# Design review: a minibinder against a heavy metal-binding domain-containing protein

A glycine sits in the middle of this site, in the short loop between a helix and a strand, where the absence of a side chain leaves the backbone open to approach. Around it lie nonpolar patches, asparagines and charges of both signs. The target is a heavy metal-binding domain-containing protein from Enterobacteriaceae, and the binder is a helical miniprotein of 74 residues.

Target sequence: MGLFDHKTNITLSAHSNVFTSTPSQMRIIKNFGLVKATTSEISAKYHNEDDELLSILLSEASRMGANAIVNFHYTSGSYQRNGAAFVTSYLIAIGDAVLLEEI

Starting binder: SRDAILEEVFREAPISERKRRLAIPFIRFNPALLGRPGAEETLERFRRAVEEVGLDTSGFLAAYDRYVARLAAQ

Backbone model:
């Protein structure tokens, strides 16, 4: 059931082809489009929500046939409904799924 | 290690260097391909994307299967 078990080794391996821009010695030969993942809820017992979001992005990009993510970044936000006594916070992981090739 | 096995298997495979440079990052990028539902469809989408840029993908599936077998033998 809970197959999205995060593991440090898997996360470290996955970072090898996630970039915050496009490396100068590489080119995009196909752009599959945006991938995005958002935390569902704030947890007082947060344990690697950033790694979990990255894992989700990697899974989504991989399912498209991509071999890399470029323009990767995290963003966060919060909101409060009118009259609510609490603020809801969230984390978003975003990037472009691409087929990337060394020149 | 997993990375070393991946590189060895694809280095020995009868595929072009360009195909190796595309495929190794794809497999490394999705370390959970092994044993997950939808792995064949994911491989097919990657193969299709590579073909769209003018490369045939012969030998790719055999290399992937060899990699899986090598990991299972660890």
């Amino acid at each position: 059931m809970g197959l999205f078990d995060h593991k440090t080794n898997i996360t470290l391996s996955a970072h090898s082809n996630v970039f915050t821009s496009t490396p100068s010695q590489m080119r995009i030969i196909k752009n599959f489009g945006l991938v995005k993942a958002t935390t569902s809820e704030i947890s007082a017992k947060y344990h690697n929500e950033d790694d979990e979001l990255l894992s989700i992005l990697l899974s989504e990009a991989s399912r498209m046939g991509a071999n890399a993510i470029v323009n990767f970044h995290y963003t966060s936000g919060s909101y409060q409904r009118n009259g609510a006594a609490f603020v809801t916070s969230y984390l978003i992981a975003i990037g472009d799924a691409v087929l990337l090739e060394e020149i | 290690s997993r990375d070393a096995i991946l590189e060895e298997v694809f280095r020995e495979a009868p595929i072009s260097e360009r195909k190796r440079r595309l495929a190794i990052p794809f497999i490394r990028f999705n370390p959970a391909l092994l044993g997950r539902p939808g792995a064949e469809e994911t491989l097919e989408r990657f193969r299709r994307a590579v073909e769209e840029v003018g490369l045939d993908t012969s030998g790719f599936l055999a290399a992937y299967d060899r990699y899986v077998a090598r990991l299972a033998a660890q």

In the starting complex, binder helices 2 and 4 meet over that glycine, target Gly65. Helix 2 runs past target Asn67 and Glu101, while helix 4 reaches target Met64, Phe32 and Lys30. All structures and outcomes here come from computation, not from an assay.

## Round 1: E52R

E52R is predicted to impair binding severely. Binder Glu52, on helix 4, forms a salt bridge with target Lys30, and the arginine variant has no dependable placement on the target. Reversing the charge probably turns that attraction into repulsion. The starting design remains the current lead.

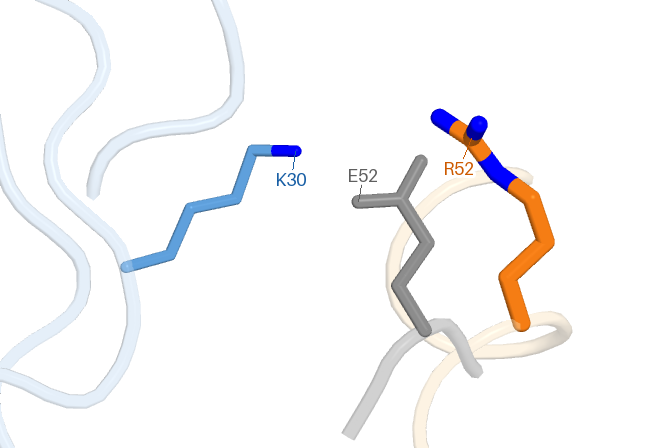
E52R laid onto the earlier pose beside target Lys30, with the old side chain gray, the new one orange and the target blue. The close-ups each come from a single predicted structure, whose polar contacts are dashed; the description keeps to bonds found in a majority of the models.

## Round 2: F29L and T42I

With F29L and T42I together, computed binding goes up sharply. Binder Phe29, on helix 2, spreads across target Asn17, Leu58, Ala61, Ser62 and Ala66 through Ile69. Leucine covers a more compact patch of target Leu58, Ala61, Asn67 and Ala68. On helix 4, binder Thr42 only grazes the target, whereas Ile42 rests against target Arg63.

An easier fit for leucine or added nonpolar contact from isoleucine could be responsible, and this round cannot separate them. Both substitutions enter the current lead.

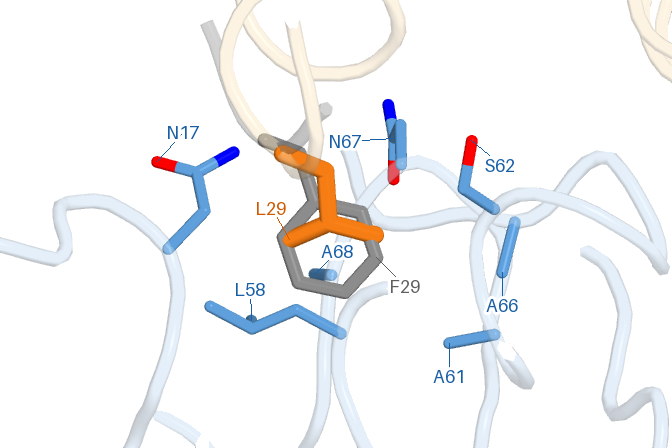
F29L among target Asn17, Leu58, Ala61, Ser62, Asn67 and Ala68.

## Round 3: L22I and A49T

The pair L22I and A49T underperforms badly in silico. On helix 2, binder Ile22 keeps leucine's backbone hydrogen bond to target Asn67 and its contacts with target Leu99 and Glu101, and also touches target Ile29. On helix 4, binder Ala49 lies against target Lys30 and Phe32, and threonine trades Lys30 for Leu99.

Elsewhere, despite some new contacts, binder Phe46 loses target Leu99 and binder Arg21 loses a salt bridge to target Glu102. Both new side chains branch close to the backbone and may shift the helices, but neither can be blamed alone. Neither is kept.

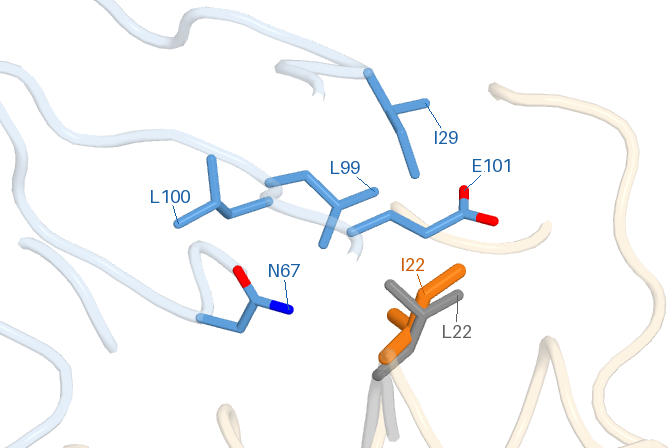
L22I with target Ile29, Asn67, Leu99, Leu100 and Glu101.

## Round 4: F26L

F26L sends computed binding steeply down. Binder Phe26, on helix 2, lies over target Gly65 and Asn67, and with leucine the bound arrangement becomes uncertain. A flat ring can cover the exposed backbone of a glycine, which a shorter, branched side chain probably does less well. Phe26 stays.

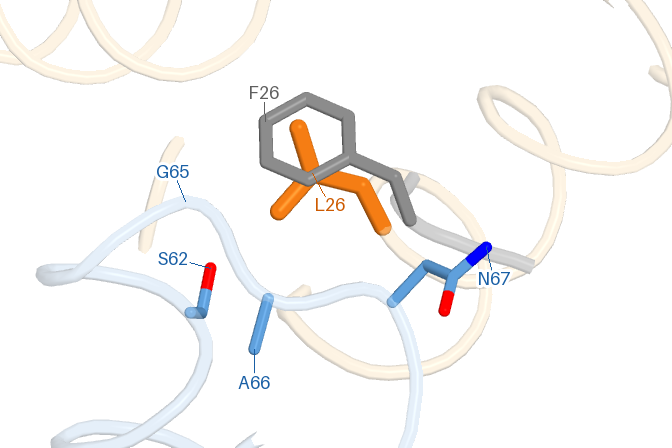
F26L overlaid on the earlier pose, near target Ser62, Gly65, Ala66 and Asn67.

## Round 5: L29V

L29V falls far short of the current lead in silico. Binder Leu29 reaches target Leu58, Ala61, Asn67 and Ala68, but the valine variant yields no reliable complex. Valine is also nonpolar, so the likely problem is its shorter reach, perhaps compounded by its lower preference for helices. Leucine is retained.

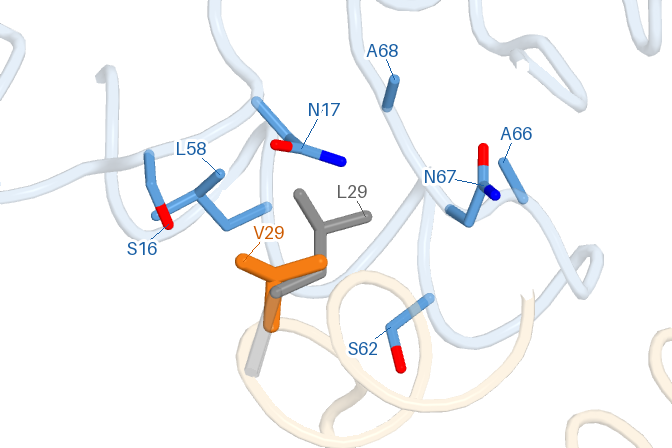
L29V on the earlier pose, with target Asn17, Leu58, Ser62, Asn67 and Ala68.

## Round 6: A49E

A49E is predicted to impair binding greatly. Binder Ala49 tucks its methyl group against target Lys30 and Phe32, and the glutamate variant cannot be placed with any certainty. Although the nearby lysine offers an opposite charge, the space may be too tight and too sheltered from water for a carboxylate. The substitution is dropped.

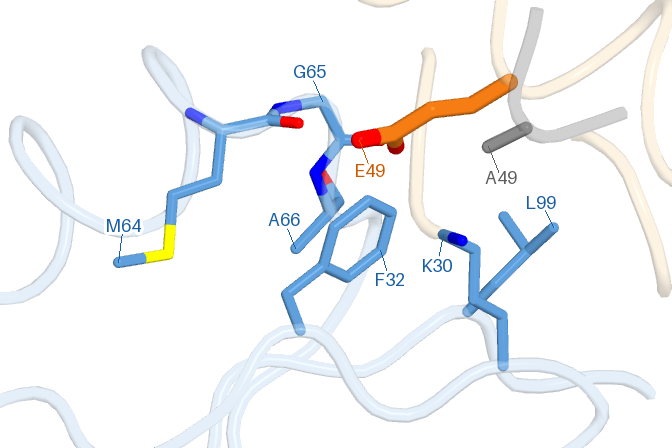
A49E superimposed on the earlier pose, near target Lys30, Phe32, Met64 and Leu99.

## Round 7: F46L and A49L

When F46L is combined with A49L, computed binding goes down heavily. On helix 4, binder Phe46 covers target Gly65 and Leu99, one turn from Ala49 and its contacts with target Lys30 and Phe32. No trustworthy complex emerges for the variant. Loss of the ring, crowding at position 49 or both could explain this, and the current lead stands.

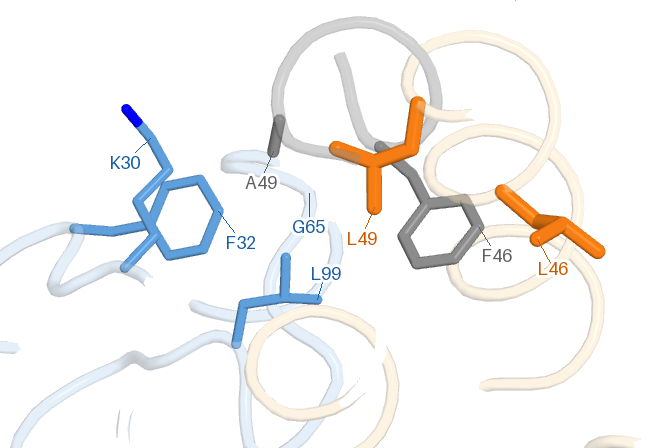
F46L and A49L on the earlier pose, with target Lys30, Phe32, Gly65 and Leu99.

## Round 8: A49W

A49W underperforms in silico by a wide margin. The largest side chain replaces the methyl group facing target Lys30 and Phe32, and the binder no longer finds a well-defined position. Threonine, glutamate, leucine and tryptophan differ chemically but are all bigger than alanine, which suggests a size limit. Glutamate and tryptophan, each tried alone, are the cleaner evidence. Binder Ala49 stays.

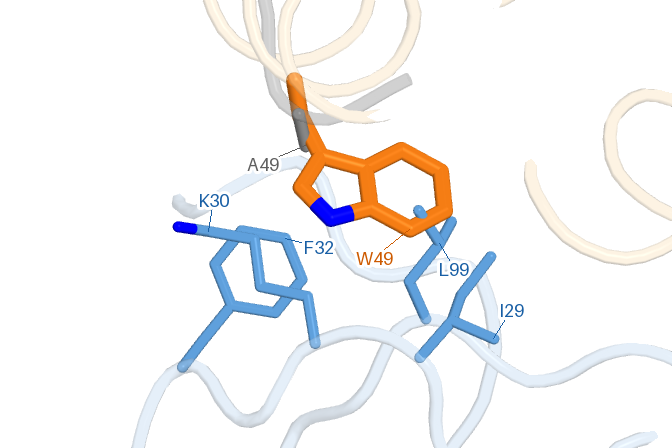
A49W laid onto the earlier pose beside target Ile29, Lys30, Phe32 and Leu99.

## Round 9: L29F

L29F, a return to the starting residue, is predicted to impair binding strongly. Binder Phe29 keeps all of leucine's partners and adds target Asn17, Ala66 and Ile69, while binder Ile42 gains target Ser62. A broader footprint therefore need not be a better one, and the ring may simply sit less comfortably here.

Because Ile42 is present in both designs, this comparison isolates a benefit from Leu29, which is kept. The separate worth of T42I remains unknown.

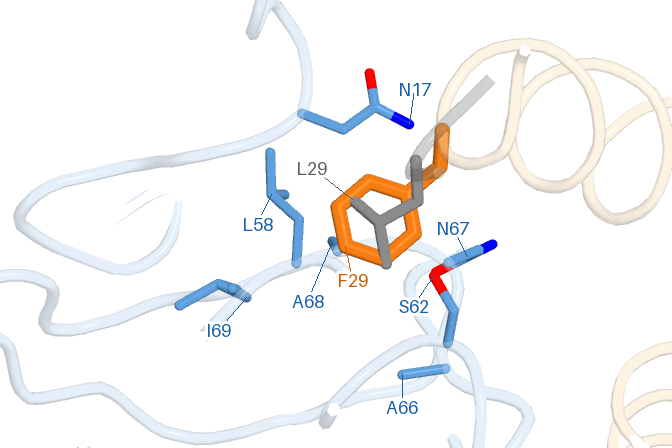
L29F among target Asn17, Leu58, Ser62, Ala66, Asn67, Ala68 and Ile69.

## Round 10: F26Y and R28N

Computed binding goes down sharply with F26Y and R28N. Tyrosine adds a hydroxyl to the ring covering target Gly65 and Asn67, while asparagine replaces binder Arg28, a helix 2 residue that only brushes target Ser16. The resulting complex is too uncertain to show which change matters, and both are discarded.

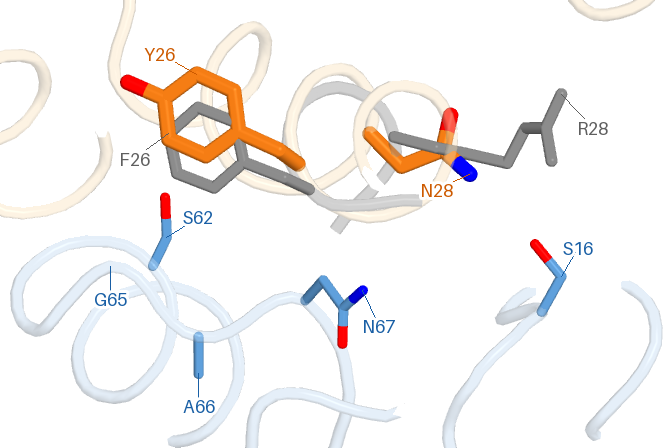
F26Y and R28N on the earlier pose, with target Ser16, Ser62, Gly65 and Asn67.

## Round 11: V53R

The V53R variant greatly underperforms in silico. Binder Val53, on helix 4, touches target Ile29, and so does arginine. Binder Leu29 and Ile42 pick up contacts, but binder Ala49 loses target Lys30. A long, positive side chain plausibly makes a poor partner for isoleucine and disturbs the neighboring lysine. Valine remains.

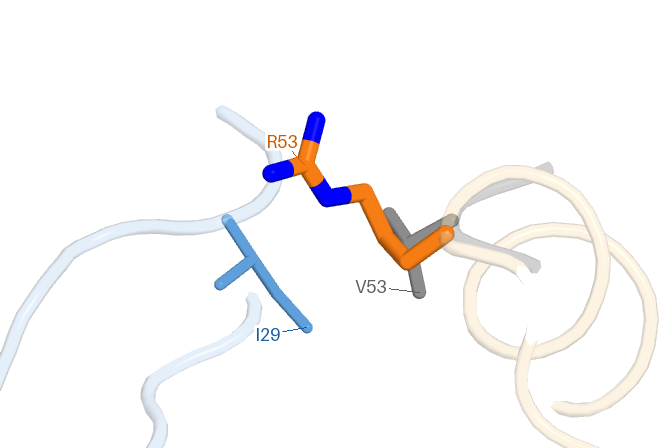
V53R next to target Ile29.

## Round 12: L22F

For L22F, the prediction is a large loss of binding. Binder Leu22 sits against target Leu99 and Glu101, with a backbone hydrogen bond to target Asn67, whereas phenylalanine leaves the docking unresolved. The ring may be too bulky for so close an approach. A preference for leucine's shape would also fit round 3, and the current lead is unchanged.

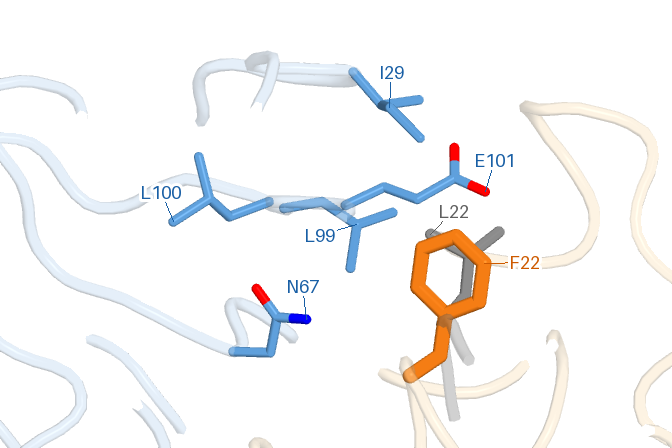
L22F with target Ile29, Asn67, Leu99, Leu100 and Glu101.

## Round 13: L29M and I42P

Together, L29M and I42P are predicted to impair binding severely. Binder Leu29 occupies the patch around target Leu58 and Ala61, and binder Ile42 meets target Arg63, but the variant gives no credible arrangement to compare. Proline could distort helix 4, and flexible methionine could fit less snugly than leucine. Their effects cannot be separated, and neither carries forward.

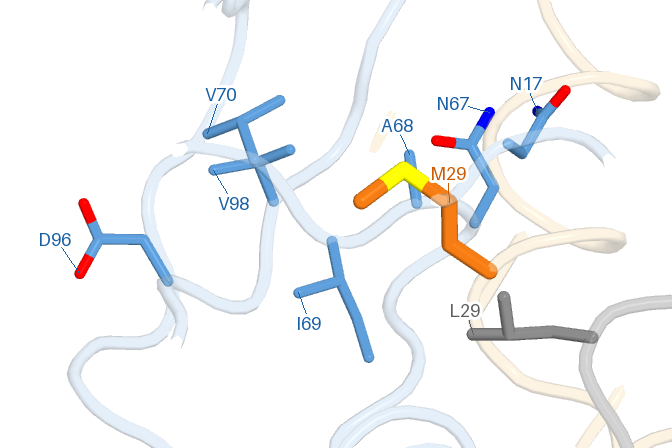
L29M overlaid on the earlier pose, near target Asn17, Asn67, Ala68 and Ile69.

## Round 14: F26Y and R28H

F26Y paired with R28H underperforms in silico, though less drastically than the pair in round 10. Binder Tyr26 retains target Gly65 and Asn67, adds target Ser62 and Ala66, and forms a hydrogen bond to the Ser62 backbone. Binder His28, like arginine, only skims target Ser16.

Meanwhile, binder Asn30 gains target Leu58 and binder Arg45 loses target Met64. Accommodating the hydroxyl may cost more than its hydrogen bond returns, or removing Arg28 may be responsible. The pair is set aside.

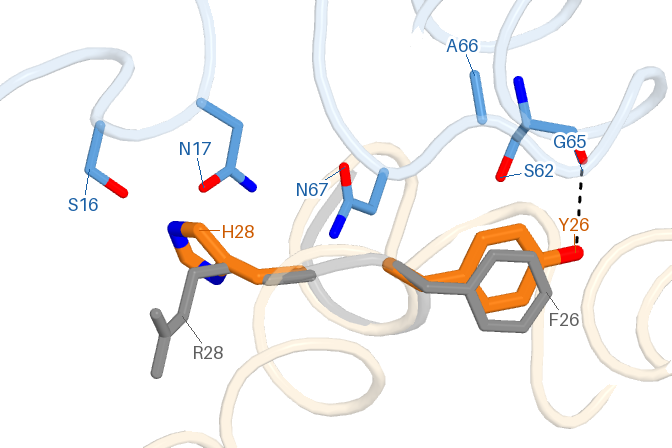
F26Y and R28H with target Ser16, Asn17, Ser62, Gly65, Ala66 and Asn67.

## Round 15: R28N

R28N alone drives computed binding far down. Binder Arg28 has only a glancing contact with target Ser16, yet the asparagine variant has no settled binding mode. The contacts do not explain this, though helix stability or overall charge might. Since R28N suffices for a large loss, round 10 cannot be pinned on tyrosine. Arg28 is kept.

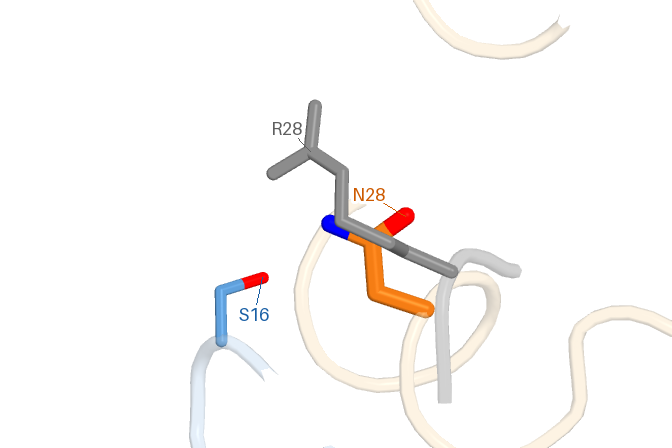
R28N laid onto the earlier pose beside target Ser16.

## Round 16: V68L

V68L leaves computed binding essentially unchanged. Binder position 68 lies on helix 5, where neither valine nor leucine makes lasting contact with the target, which probably explains the indifference. The current lead keeps valine.

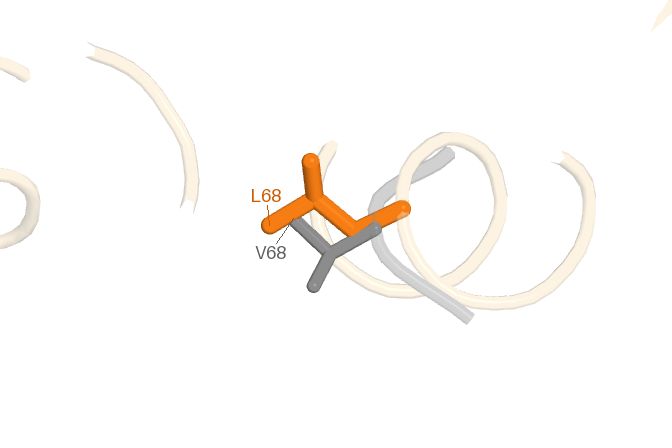
V68L, with no target residue close enough to be drawn.

## Round 17: R18I

R18I is predicted to impair binding heavily. Binder Arg18, on helix 2, forms a salt bridge with target Glu101 while lying near the like charge of target Arg27. Isoleucine can make neither interaction, and the binder's position becomes doubtful. The salt bridge appears to outweigh the repulsion, and arginine stays.

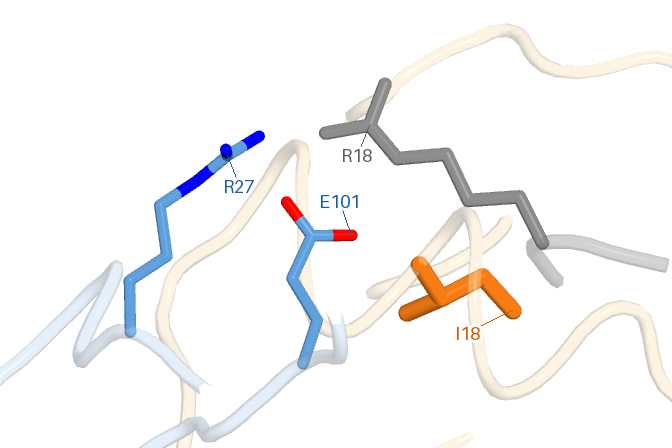
R18I on the earlier pose, with target Arg27 and Glu101.

## Round 18: P25R

P25R outperforms the current lead in silico. Binder Pro25, on helix 2, touches target Asn17 and Asn67. Arginine keeps both, hydrogen-bonds to Asn17, reaches target Leu100 and forms a salt bridge with target Glu102, although binder Leu22 loses target Glu101. The new polar interactions probably account for the gain, and removing a proline from the helix may help too. The substitution is adopted.

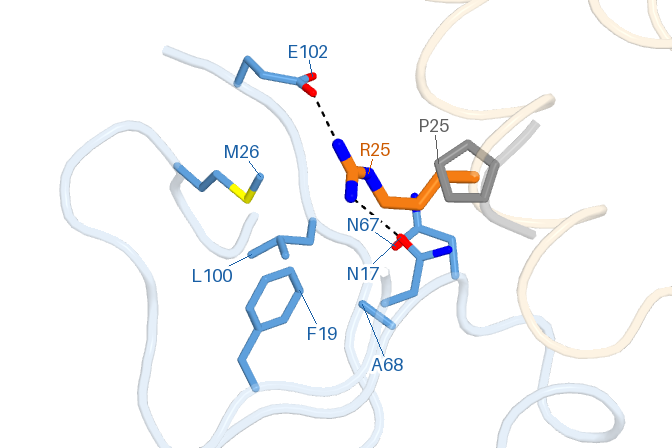
P25R among target Asn17, Phe19, Met26, Asn67, Leu100 and Glu102.

## The final design

The best design carries P25R, F29L and T42I. It far outperforms the starting binder in silico, and its interface is predicted with confidence.

Final binder: SRDAILEEVFREAPISERKRRLAIRFIRLNPALLGRPGAEEILERFRRAVEEVGLDTSGFLAAYDRYVARLAAQ

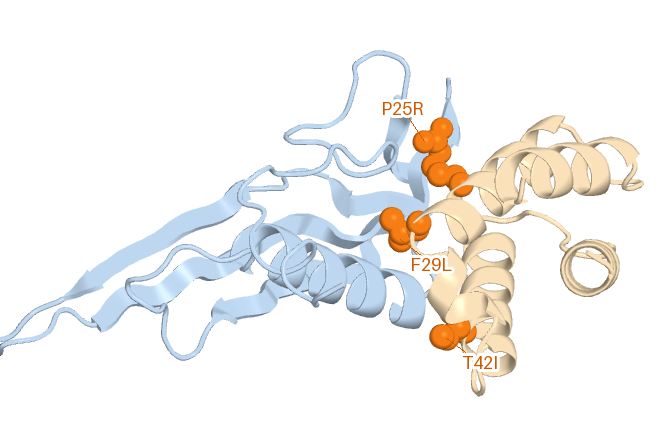
The whole final complex, with the target pale blue, the binder pale orange and the side chains that differ from the start as orange spheres.

## What this target wants from a binder

The predictions favor a closely fitted nonpolar center on binder helices 2 and 4. Binder Phe26 and Phe46 cover target Gly65, with the evidence for a ring more direct at position 26. Leucine suits binder position 29, facing target Leu58 and Ala61, better than valine or phenylalanine, and is also preferred at position 22. Binder position 49 favors alanine beside target Lys30 and Phe32, and position 53 favors valine over arginine against target Ile29. Binder Ile42 is compatible with target Arg63, though its own benefit is unproven.

Around that center, the predictions favor complementary charges: binder Glu52 with target Lys30, binder Arg18 with target Glu101, and binder Arg25 with target Glu102, supported by a hydrogen bond to target Asn17. They also favor keeping binder Arg28 despite its slight contact. They disfavor added bulk at binder positions 22, 29 and 49, positive charge near target Lys30, and removal of the salt bridges.